Side-chain choices in a nanobody against a DUF2147 protein

An aspartate on a loop between two strands is the landmark of this site on the DUF2147 domain-containing protein of Shimia thalassica. The starting nanobody reaches it with two of its binding loops, CDR2 and CDR3. All structures and binding outcomes here are predicted by computation, and none has been measured.

Target sequence: MKTALRSVAIAATILTAGLAQADILGTWRTEPSDGATLDVKIAACGDALCGHVVDVNGGADASLIGTQIIKGMTGSDAAGYSGGQIFAPDTGKWYRSKISRSGNNISVSGCVAGGLICRSQIWTTR

Starting nanobody: QVQLVESGGGLVQAGDSLRLACAASGITISDFAIGWFRQAPGKEREYIARISQSGLLTYYADSVKGRYTISRDNAKNTAYLQMNSLKPEDTANYYCAAGLPLFFFSSRGTYDYWGQGTQVTVSS

Residues are numbered sequentially along each chain, without an antibody numbering scheme. The landmark is target Asp90, hydrogen-bonded by binder residues including Ser52, Ser54 and Ser106. Target Asp34 forms salt bridges with binder Arg50 and Arg108, while binder Phe103 and Phe104 lie against the target's strands. Each variant is made from, and compared with, the best design so far, called the parent.

The first variant carries L56E and L57P in CDR2, and computed binding goes down. Leu56 had rested on target Asp61, Leu64 and Pro89, and Leu57 on Ala60 and Asp90. The nanobody now sits differently, and neither replacement keeps a lasting contact. Charge on a partly nonpolar patch or proline's backbone constraint could be responsible.

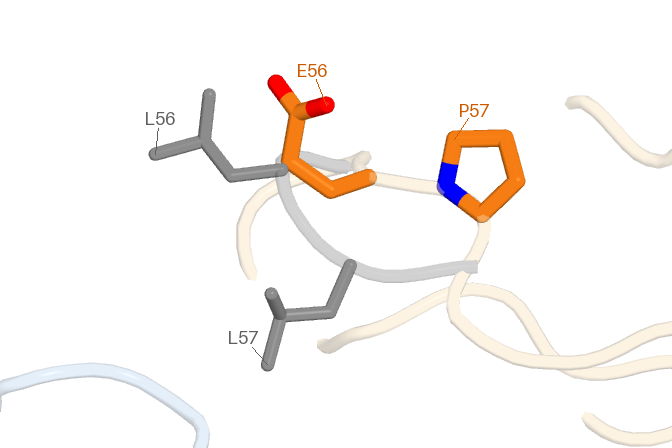
L56E and L57P, with the old binder laid onto the new pose, old side chains gray and new ones orange; target residues, blue in close-ups, are too distant to be drawn here. Here and below, any dashes link polar atoms that lie close in one sampled model; a bond that most other predictions lack is treated as absent in the text.

F103P with F105Y gives a large predicted loss. In the parent, Phe103 spreads over target Tyr95, Gly110, Val112, Ile117, Cys118 and Arg119, and Phe105 meets Pro89 and Gln121. The variant cannot be placed reliably, plausibly because proline cannot cover so broad a surface, though the added tyrosine hydroxyl may also interfere.

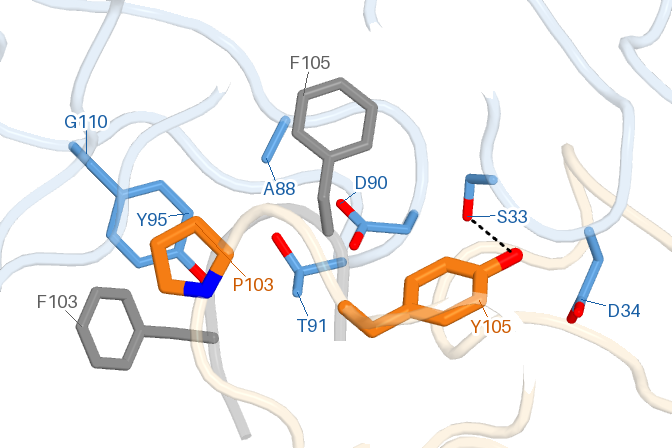
F103P and F105Y among target residues including Asp34, Asp90 and Tyr95.

Swapping neighbors through L102F and F103L ranks far worse. Leu102 had touched only target Arg119, beside the wider footprint of Phe103, and no dependable complex emerges after the exchange. The composition is identical, so the position of the ring appears to matter beyond overall hydrophobicity.

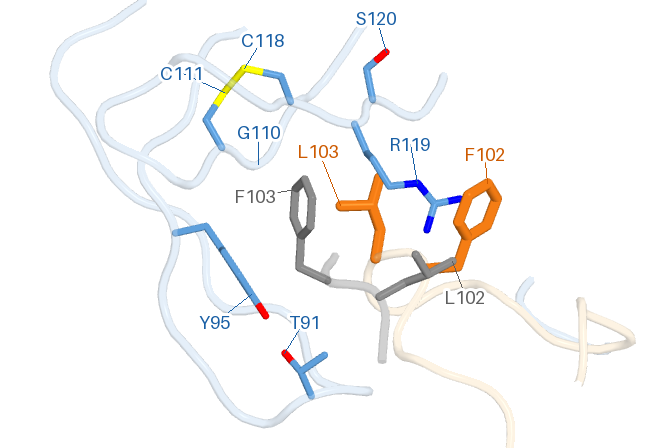
L102F and F103L laid onto the parent's pose, near target Tyr95, Cys118 and Arg119.

With L57S and F104D, predicted affinity falls. Phe104 had nestled against target Ile86, Val108, Ser109, Gly110 and Arg119. In the altered pose, its replacement lies near target Asp90, where like charges probably repel. Binder Ser57 also gives up the leucine's packing.

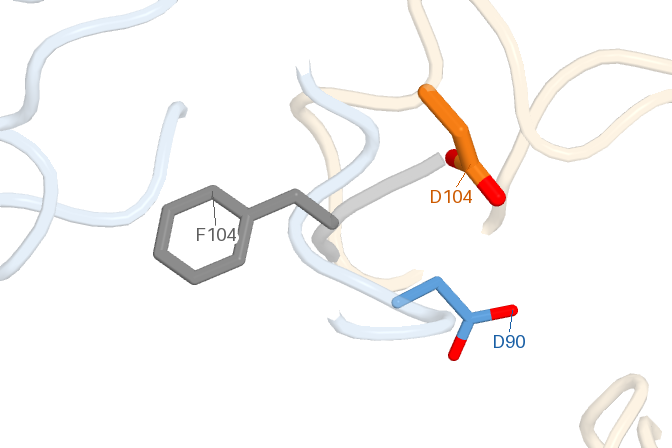
F104D and target Asp90, with the old binder laid onto the new pose.

T58I and D112H together bring a predicted gain, and this variant becomes the parent. Binder residue 58 keeps its backbone hydrogen bond to target Gly59, and binder residue 112 has no persistent contact in either form. Phe104 picks up target Gln121 while Phe103 releases Cys118. These small shifts do not clearly explain the gain.

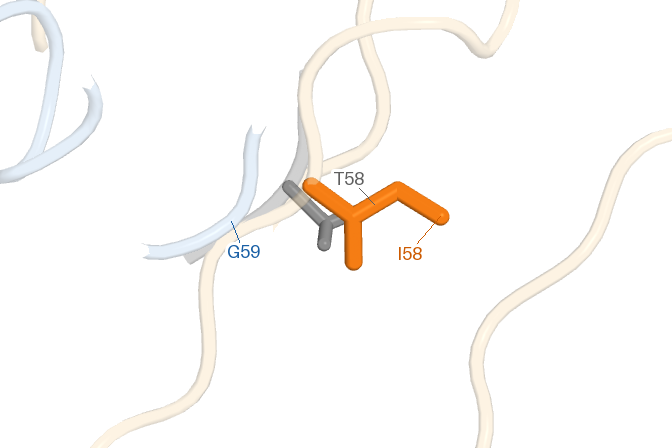
T58I beside target Gly59.

Combining F104K with F105L sends computed binding sharply down. The parent's Phe104 covers target Ile86, Val108 and their neighbors, and its Phe105 touches Pro89, Gln121 and Trp123. No trustworthy arrangement is found without these rings. Lysine would likely be costly to bury, and leucine offers less surface than phenylalanine.

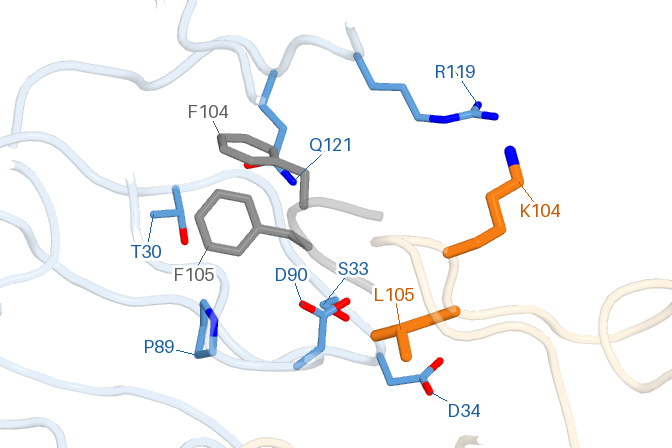
F104K and F105L laid onto the parent's pose, near target Pro89, Asp90, Arg119 and Gln121.

The pair F103P and H112D ranks far worse, and the binder's placement becomes uncertain. H112D merely restores a residue that the starting design accommodates. Suspicion therefore falls on the removal of Phe103 from target Tyr95, Gly110, Val112 and Arg119.

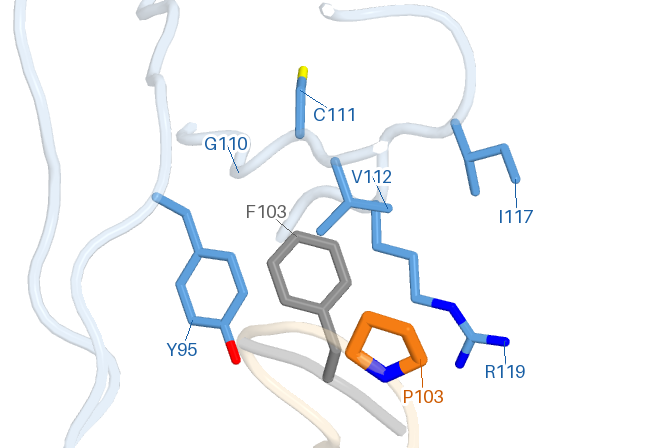
F103P with target Tyr95, Val112, Ile117 and Arg119.

S52K, F103S and S106A produce a large predicted loss. Both original serines had contacted target Asp90, Ser106 through its backbone, and Phe103 again gives way to a smaller residue. With both regions disturbed and no credible model of the complex, the damage cannot be apportioned.

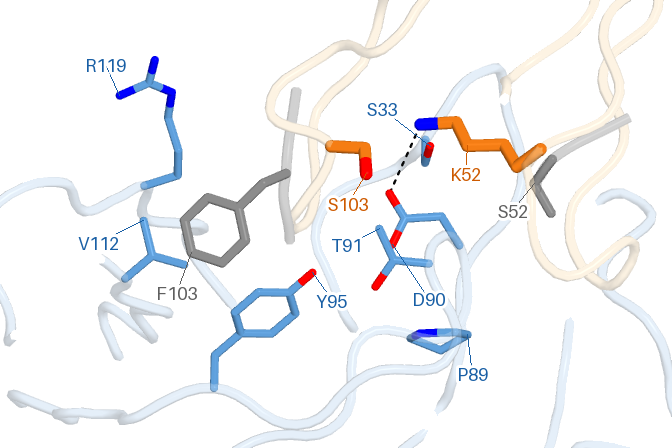
F103S and S52K near target Asp90, Tyr95 and Val112.

With L100P, S107P and Y111F, predicted affinity rises, and all three substitutions are carried forward. Binder positions 100 and 111 make no sustained contact before or after. Ser107 had grazed target Ser33 and Asp34, whereas Pro107 brushes Arg119, and binder Arg108 gains a hydrogen bond to the backbone of target Pro32. The prolines may stiffen CDR3 in a useful shape, although no substitution is tested alone.

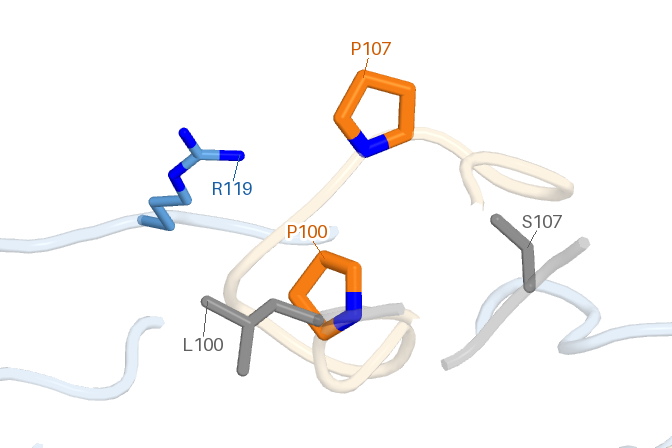
S107P and L100P with target Arg119, the old binder laid onto the new pose.

In CDR1, T28A, F32A and I34V leave computed binding essentially unchanged, so the parent stays. None of these positions engages the target steadily in either design. The bond from binder Arg108 to target Pro32 disappears without evident cost.

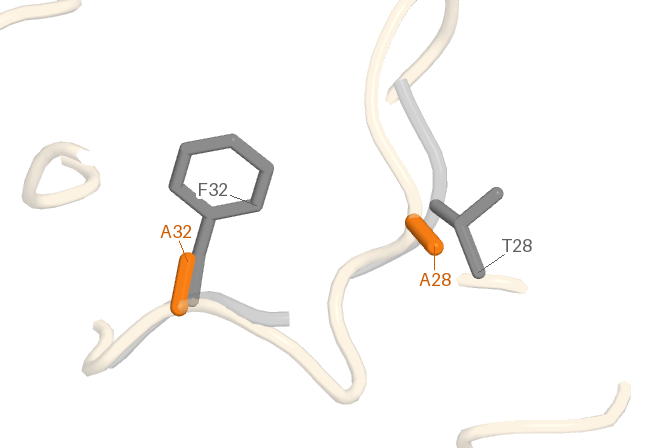
T28A and F32A, with no target residue near enough to draw.

The related set T28A, A33N and I34V ranks better and becomes the parent. Of these positions, only Asn33 reaches the target, just skimming Asp90. Elsewhere, binder Leu57 gains packing against target Ala36 and Leu102 against Arg119, and the Phe104 backbone bonds to Tyr95. Hydrogen bonds from binder Gln53 to target Asp90 and from Arg108 to Pro32 are lost. Comparison with the preceding variant points toward A33N, but F32A could have masked a benefit from the shared substitutions.

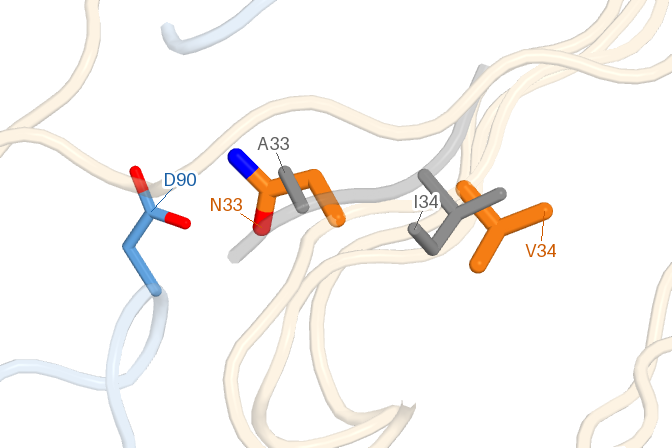
A33N and I34V with target Asp90.

Introducing R50W, P101N and S106Q makes predicted affinity fall steeply. The parent's Arg50 forms salt bridges with target Asp34 and Asp90, Pro101 rests on Thr91, and Ser106 hydrogen-bonds to Ser33 and Asp90. The variant has no well-defined binding mode. Tryptophan removes a complementary charge, and glutamine may be too long for the serine's place.

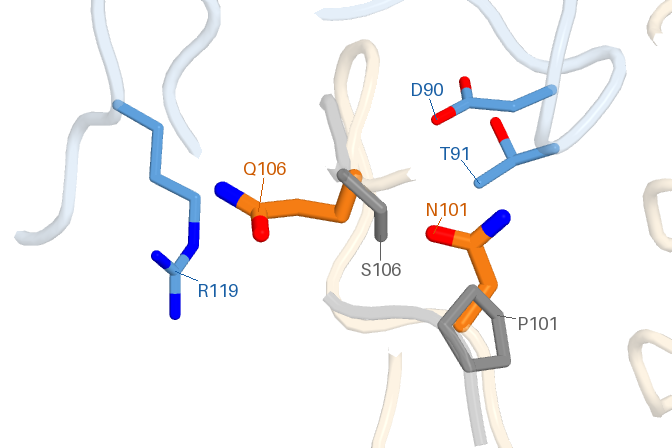
S106Q and P101N near target Asp90, Thr91 and Arg119.

For L56D, L102A and F104E, the result is a large predicted loss, with no reliable complex. Leu56 had lain against target Leu64, Phe87 and Pro89, Leu102 against Arg119, and Phe104 against the patch around Ile86 and Val108. Putting carboxylates on nonpolar surfaces near target Asp61 and Asp90 probably adds repulsion to the lost packing.

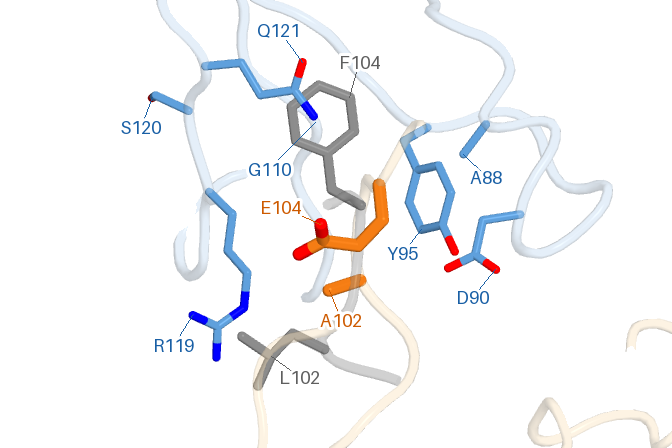
F104E and L102A among target Ala88, Asp90, Tyr95 and Arg119.

After S54K and F104W, computed binding goes down. Trp104 touches the same target residues as phenylalanine but loses the backbone hydrogen bond to Tyr95. Lys54 reaches target Thr91 and Gly92 while forfeiting the serine side chain's bonds to the backbone of Pro89 and Asp90. Binder Leu56 also slips off target Phe87 and Pro89, and new contacts from binder Arg50 and Gln53 apparently do not compensate.

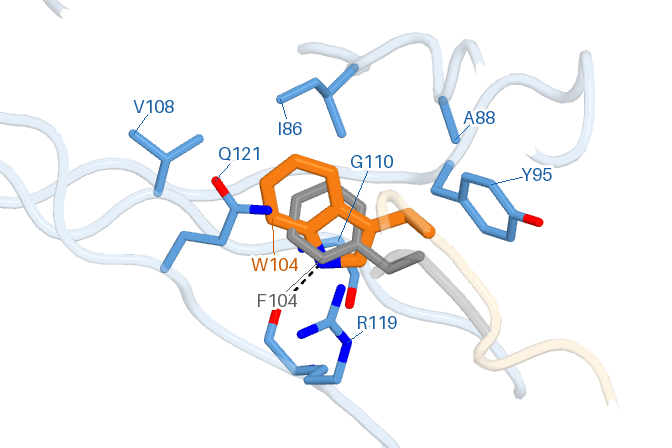
F104W with target Ile86, Tyr95, Val108 and Gln121.

A variant bearing S52V, L56W and F104L ranks far worse. Val52 still touches target Asp90 but has no hydroxyl to bond with its backbone. Trp56 adds target Thr67 and loses Asp61. Leu104 gains a backbone bond to target Asp90, yet retains only Ile86 and Gln121 from the ring's broad footprint, which suggests that it underfills the site.

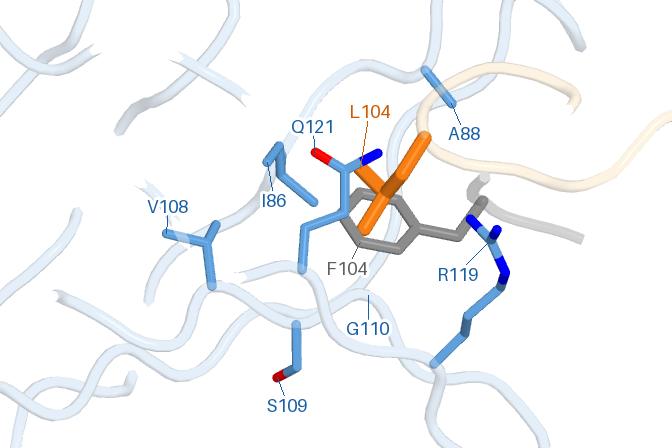
F104L with target Ile86, Val108, Arg119 and Gln121.

Predicted affinity falls a long way with N33Y, Y59K and S106G, and the model cannot settle on a placement. The substitutions add bulk where Asn33 skimmed target Asp90, take the Tyr59 ring off target Asp34, and remove the Ser106 hydroxyl that bonded to Asp90. Any of these could contribute.

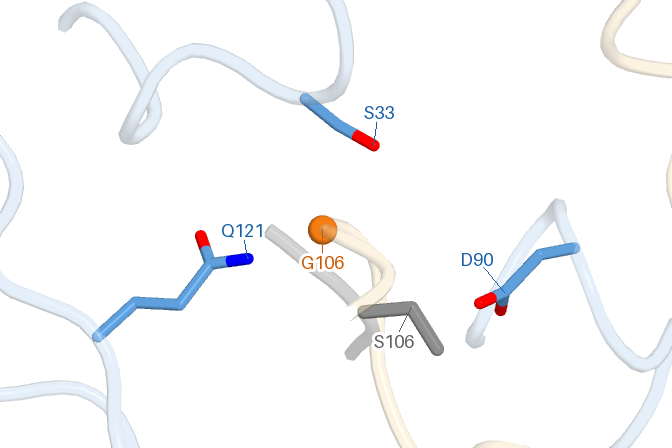
S106G near target Ser33, Asp90 and Gln121.

S52N paired with F105L yields a large predicted loss. Ser52 had bonded to the backbone of target Asp90, while Phe105 lay across Glu31, Pro32, Ser33 and Gln121. No convincing complex remains to inspect, but asparagine may not match serine's geometry, and leucine may cover too little surface.

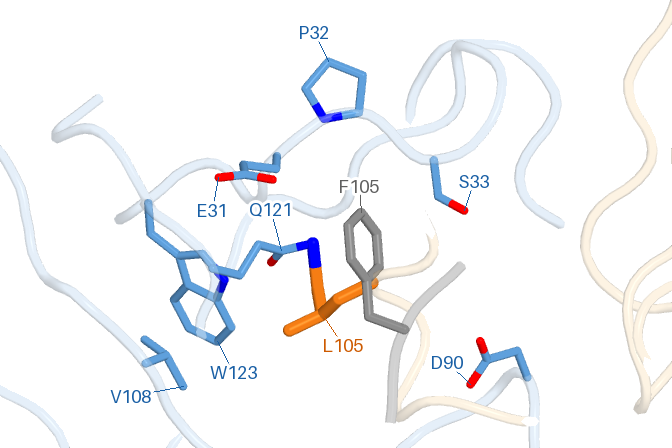
F105L among target Glu31, Pro32, Ser33, Gln121 and Trp123.

The best design overall thus carries T28A, A33N, I34V, T58I, L100P, S107P, Y111F and D112H. It ranks far better than the start, and its interface is predicted with confidence.

Final nanobody: QVQLVESGGGLVQAGDSLRLACAASGIAISDFNVGWFRQAPGKEREYIARISQSGLLIYYADSVKGRYTISRDNAKNTAYLQMNSLKPEDTANYYCAAGPPLFFFSPRGTFHYWGQGTQVTVSS

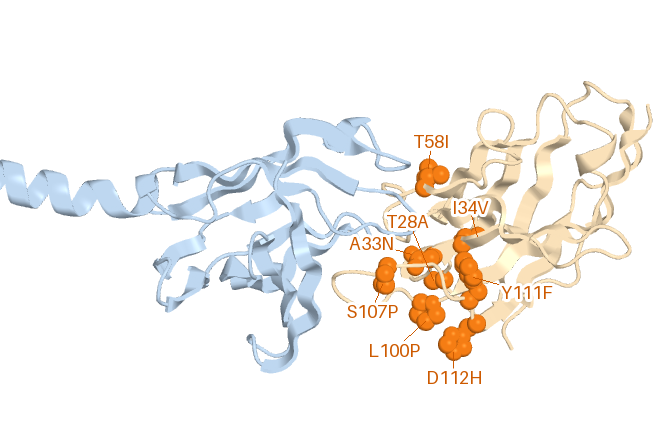
The whole final complex, with the target pale blue, the binder pale orange and side chains that differ from the start as orange spheres.

The predictions favor a binder that covers the target's nonpolar surfaces and gives its aspartates polar partners. In CDR3, that means Phe103 against target Tyr95, Val112 and Ile117, Phe104 against Ile86, Ala88 and Val108, and Phe105 against Pro32 and Gln121. In CDR2, it means leucines at 56 and 57 against target Ala60, Leu64 and Pro89. Small hydroxyl side chains at binder positions 52, 54 and 106 suit the Asp90 loop. Binder Arg50 pairs with both target Asp34 and Asp90, and binder Tyr47 and Tyr59 also engage Asp34.

The predictions disfavor charge at binder positions 56 and 104, smaller side chains in place of the three phenylalanines, and replacement of the serines around target Asp90. Larger rings show no advantage in the combinations tried. Because substitutions always come in groups, these preferences are inferences. The computed gains come from variants that preserve the central side chains and alter positions at the edge of the interface or outside it.